The starting design was an 81-residue minibinder that set two of its helices against a DUF2087 domain-containing protein from Nocardiopsis. All structures and binding outcomes described here were predicted by computation rather than measured.

Target: MPEERGPRELTEHERGEVLRTYMPQGRITAVPVRRPDRLVLLDQVARAFEPGVRYTGAEVNAVLCRFSADLVVLRRSLVDEGFMEQDRTHYWRCGGTVDL

Starting design: SNFFLKYAIYILMEEGYFKFYQLTKNLNIEDKKEALKLVQKEHKEFKAKYGESKDKEMRRKLSFLEDAIEVLQNKIKKLSQ

From binder helix 2, Tyr17, Phe18 and Tyr21 surrounded the target's Val73. From helix 4, Asp67, Glu70 and Val71 covered the target's Val72, and the two acids formed salt bridges in the target's Arg75 and Arg76 patch. Binder Ser63 and Phe64 also met that Arg76, while binder Lys75 paired with the target's Asp70. This served as the first working design, the best so far, on which each variant was built and against which it was judged.

## Variant 1: F18Y

When introduced into this binder, F18Y impaired predicted binding. Phe18 had nestled among the target's Val31, Val33, Arg38 and Val73, but the tyrosine variant could not be placed reliably. The added hydroxyl probably suited this largely nonpolar site poorly, since burying it means giving up hydrogen bonds to water.

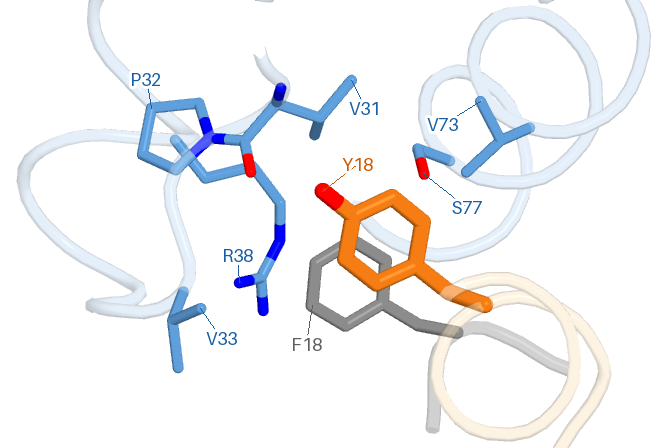
F18Y laid onto the earlier pose, with the old side chain gray, the new one orange, and target Val31, Pro32, Val33, Arg38, Val73 and Ser77 blue. In every panel, a dashed line is a polar contact in that particular model; the description keeps to bonds found in a majority of the models.

## Variant 2: D67M

Introducing D67M lowered the binder's predicted affinity. Asp67 had rested on the target's Val72 and formed salt bridges with both Arg75 and Arg76. With methionine, no dependable binding mode emerged, suggesting that nonpolar bulk could not stand in for the negative charge.

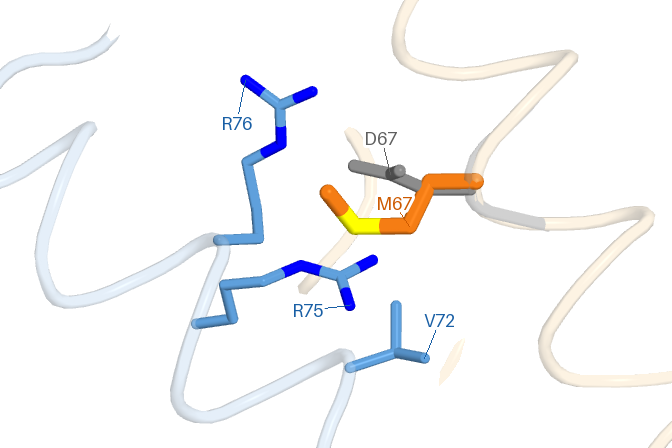
D67M laid onto the earlier pose, beside target Val72, Arg75 and Arg76.

## Variant 3: Y21V

With Y21V engineered in, the binder was predicted to be a looser partner. Tyr21 had hydrogen-bonded to the target's Asp70 and lain against Val73. Valine is shorter and has no hydroxyl, which may explain why the variant's position on the target became uncertain.

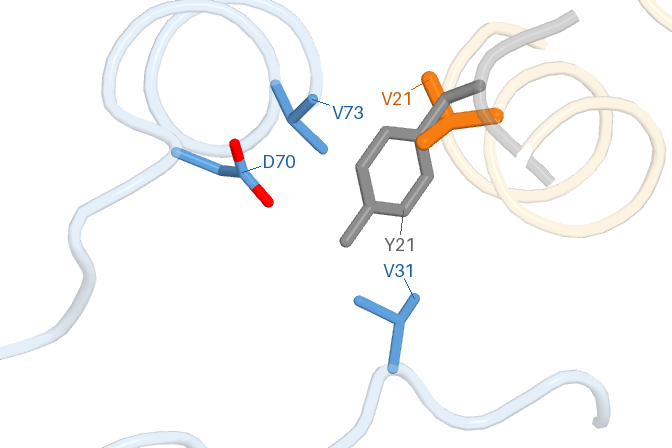
Y21V with target Val31, Asp70 and Val73.

## Variant 4: F18E

What F18E did to modelled binding was weaken it. A carboxylate replaced the ring among the target's valines, and no convincing complex resulted. The target's Arg38 was a possible charge partner, but apparently could not offset the cost of burying an acid.

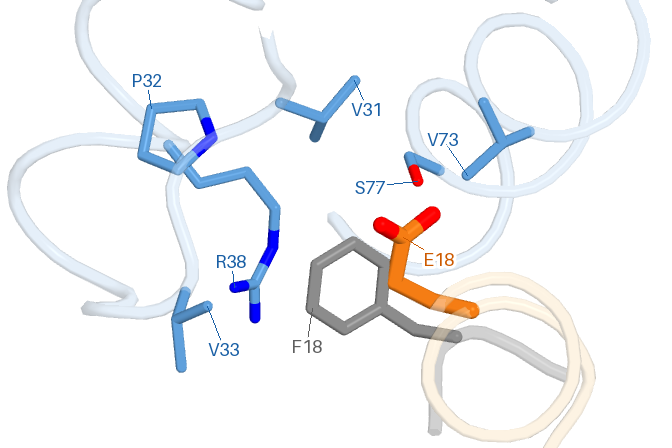
F18E laid onto the earlier pose, near target Val31, Val33, Arg38 and Val73.

## Variant 5: Y21I

For Y21I, the prediction was worse binding. Isoleucine offers more nonpolar surface than valine, yet it too left the binder's placement unresolved. The two results suggested that position 21 depended on tyrosine's ring, its hydrogen bond to the target's Asp70, or both.

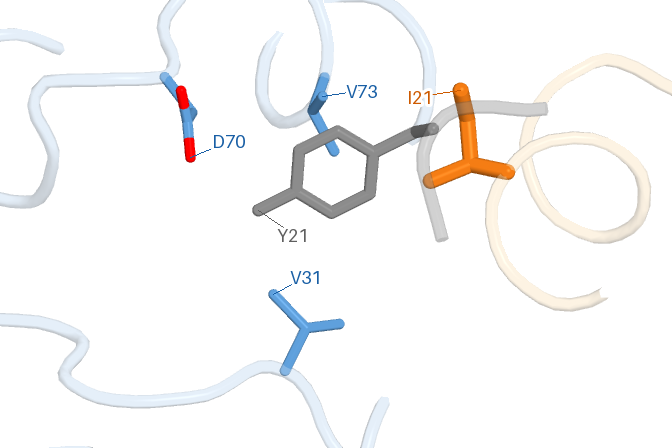
Y21I with target Val31, Asp70 and Val73.

## Variant 6: Y17F

Once introduced, Y17F greatly improved predicted binding. Phe17 touched the same target residues as Tyr17 had, namely Val72, Val73 and Arg76, so the gain may have come from no longer burying an unpaired hydroxyl. Elsewhere, binder Phe18 shifted from the target's Val31 and Arg38 toward Arg76 and Ser77, and binder Glu52 gained a salt bridge to the target's Arg88. This variant became the working design.

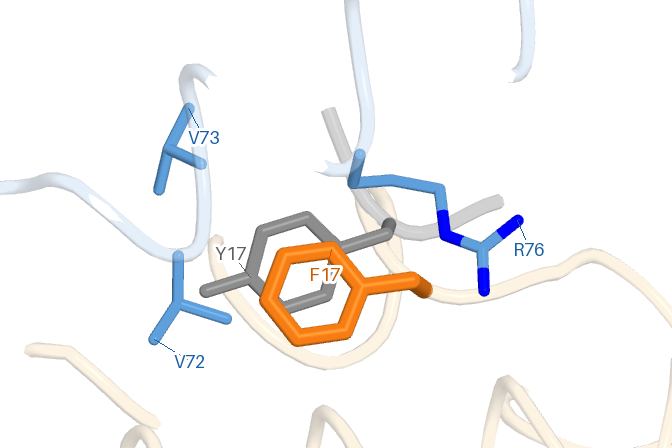
Y17F with target Val72, Val73 and Arg76.

## Variant 7: F18V

Introducing F18V kept predicted affinity about the same. In this background Phe18 lay against the target's Val73, Arg76 and Ser77, whereas Val18 only grazed Arg76. The contacts did not explain why so little was lost, though valine did keep the position nonpolar. Phe18 was retained.

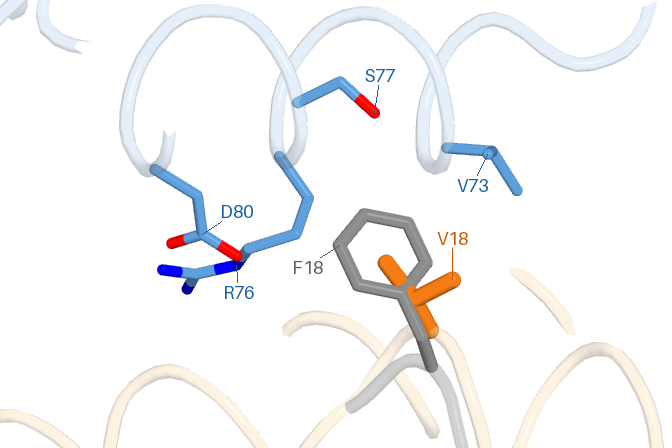
F18V with target Val73, Arg76, Ser77 and Asp80.

## Variant 8: D67P

Engineering in D67P made the binder a far looser partner in the prediction, with no well-defined position on the target. Proline removed the charge that had paired with the target's Arg75 and Arg76. Lacking a backbone amide hydrogen, it probably also disturbed helix 4.

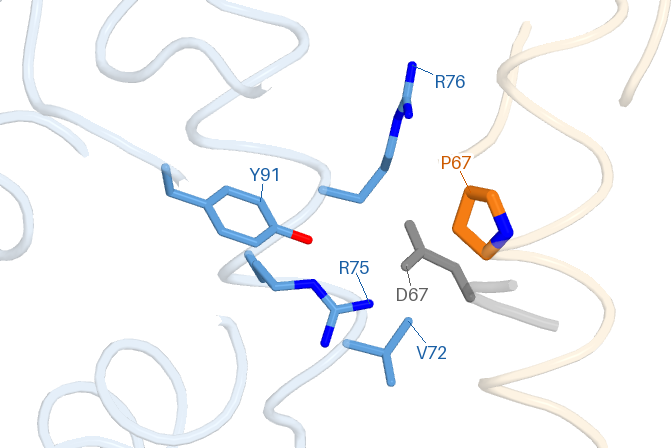
D67P with target Val72, Arg75, Arg76 and Tyr91.

## Variant 9: F17P

The effect of F17P was to weaken computed binding severely. The ring that had covered the target's Val72, Val73 and Arg76 was gone, and the complex could not be modelled with confidence. Lost packing and a distorted helix 2 were both plausible causes.

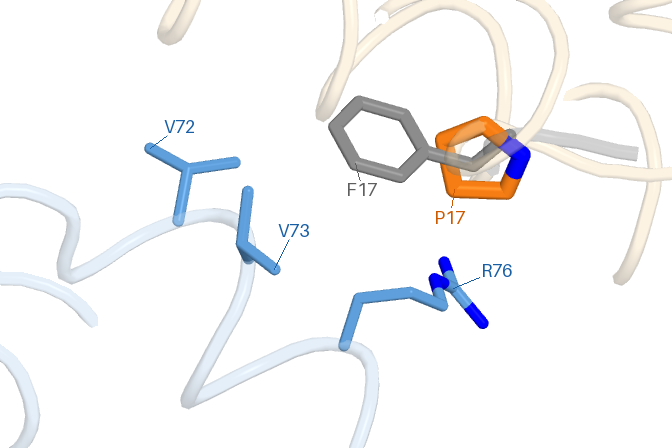
F17P laid onto the earlier pose, beside target Val72, Val73 and Arg76.

## Variant 10: R59E

For R59E, the prediction was no real difference. Arg59, on helix 4, had pressed against the like-charged Arg88 in a target loop. Glu59 formed a salt bridge with Arg88, and binder Gly51 and Ser53 gained backbone hydrogen bonds to it. However, binder Glu52 lost its own bridge to that arginine, so the changes may have cancelled. The replacement was not kept.

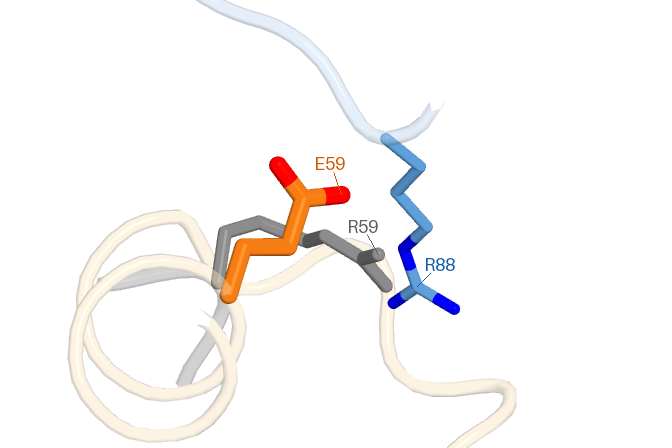
R59E with target Arg88.

## Variant 11: R59K

When placed in the working design, R59K impaired predicted binding. Unlike arginine, Lys59 made no lasting contact with the target's Arg88, and binder Glu52 lost its bridge there too. Binder Phe18 also moved from the target's Arg76 and Ser77 toward Val31 and Val33. Losing hold of Arg88, with no substitute like that in R59E, may have been the cost.

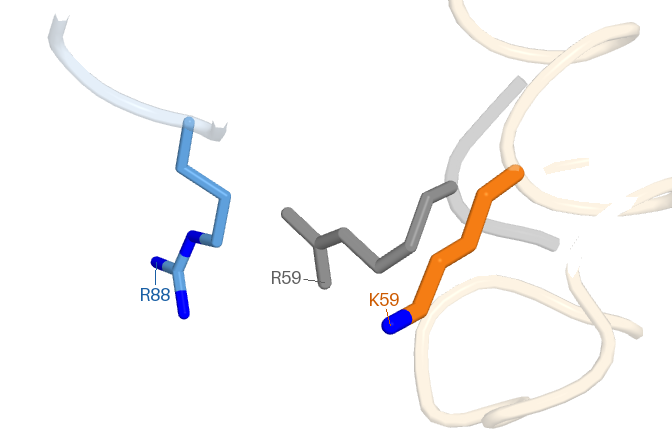
R59K with target Arg88.

## Variant 12: K19F

Introducing K19F left the expected affinity about where it was. Neither lysine nor phenylalanine at this helix 2 position engaged the target consistently, so the new ring presumably had nothing to cover. Binder Phe18 moved back toward the target's Val31, Val33 and Arg38, and binder Glu52 lost its salt bridge, without net effect. Lys19 stayed.

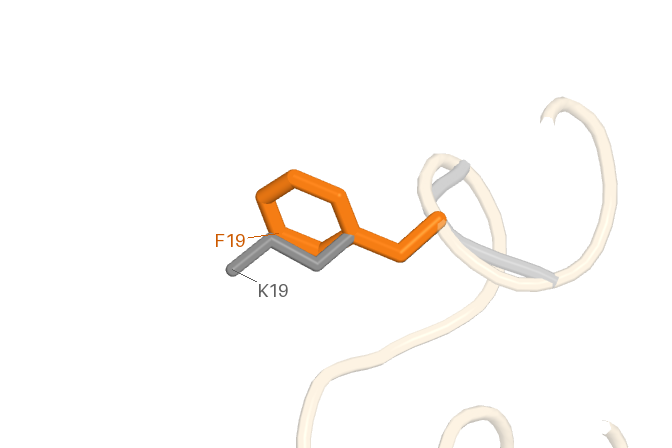
K19F, with the old binder laid onto the new pose and no target residue close enough to draw.

## Variant 13: F64T

With F64T engineered in, the binder was predicted to be a tighter partner. Phe64, on helix 4, had leaned on the target's Arg76, which Thr64 only brushed. Binder Phe18 left the target's Arg76 and Ser77 for Val31, Val33 and Arg38, and binder Phe17 lost contact with the target's Val72. A smaller, polar side chain may have eased crowding around Arg76, although the contacts alone did not establish this. F64T joined Y17F in the working design.

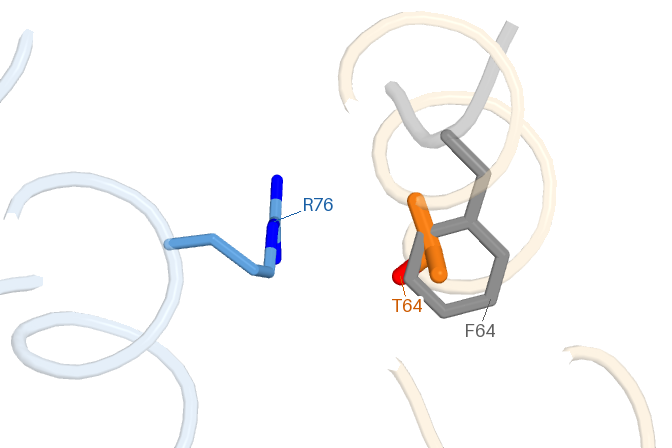
F64T with target Arg76.

## Variant 14: S63Y

What S63Y did to predicted binding was leave it much as it was. Ser63 had hydrogen-bonded to the target's Arg76 and Gln86. Tyr63 instead lay along the target's Gln86, Asp87 and Arg88 and hydrogen-bonded to the Arg88 backbone. This appeared to be an even trade, and serine was retained.

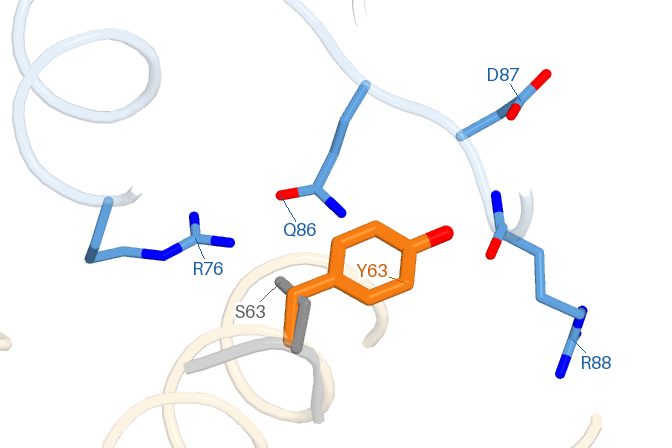
S63Y with target Arg76, Gln86, Asp87 and Arg88.

## Variant 15: F18D

For F18D, the computed outcome was far worse binding. Phe18 had again been seated among the target's Val31, Val33, Arg38 and Val73, and with aspartate no credible arrangement was found. Since valine had been tolerated in an earlier background, the charge probably mattered more than the smaller size.

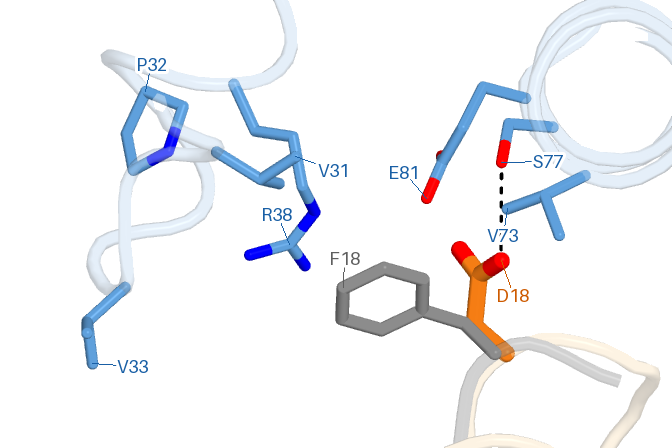
F18D near target Val31, Val33, Arg38 and Val73.

## Variant 16: R59K

When introduced alongside Thr64, R59K had no clear effect on predicted binding. Lys59 again made no persistent target contact, but here Arg59 had merely been near the target's Arg88, and nothing was lost elsewhere. That may explain why the same replacement had cost more in variant 11. Arg59 remained.

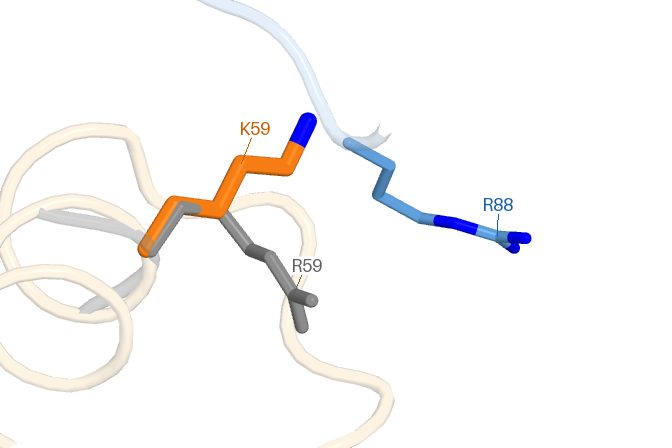
R59K with target Arg88.

## Variant 17: F18E

Introducing F18E into this working design sharply lowered its predicted affinity. Without the ring against the target's Val31, Val33, Arg38 and Val73, the binder again had no reliable placement. As in variants 4 and 15, an acid seemed incompatible with this site.

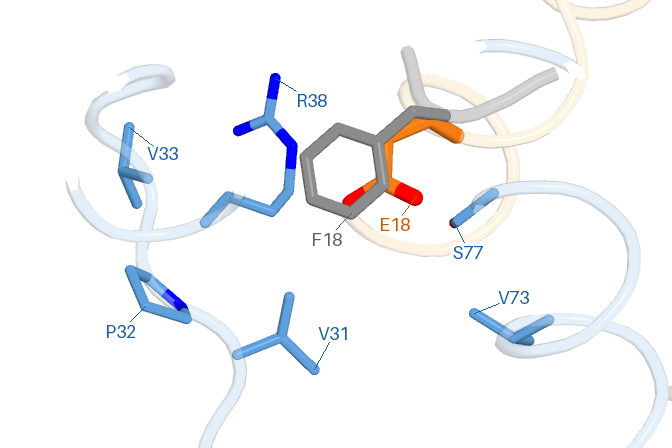
F18E near target Val31, Val33, Arg38 and Val73.

## The final design

The best design carried Y17F+F64T and was predicted to bind far better than the start, with a confidently modelled interface.

Final design: SNFFLKYAIYILMEEGFFKFYQLTKNLNIEDKKEALKLVQKEHKEFKAKYGESKDKEMRRKLSTLEDAIEVLQNKIKKLSQ

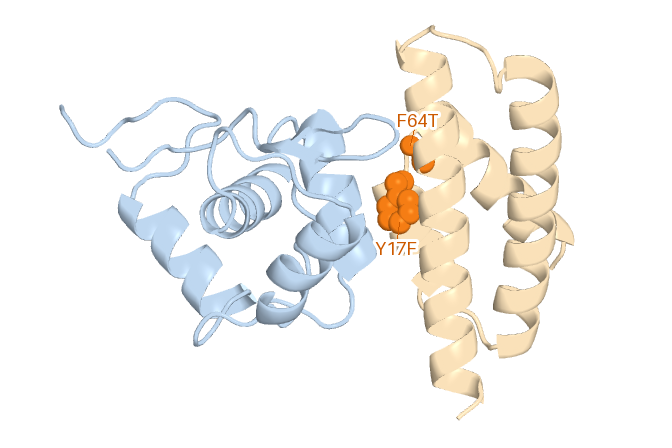
The final complex, with the target pale blue, the binder pale orange, and the Y17F and F64T side chains as orange spheres.

The predictions favored a nonpolar core over the target's Val72 and Val73, edged with complementary charges. On binder helix 2, that meant phenylalanine at 17, a nonpolar residue at 18, and tyrosine at 21 to reach the target's Asp70. On helix 4, they favored Asp67 facing the target's Arg75 and Arg76, and threonine over phenylalanine at 64. Binder Glu70, Val71 and Lys75 made the same contacts in the starting and final designs but were never varied.

The predictions disfavored tyrosine at 17 or 18, acids at 18, valine or isoleucine at 21, loss of the charge at 67, and proline at the helical contact positions tried. The replacements at 19, 59 and 63 brought no predicted gain, even when they added contacts.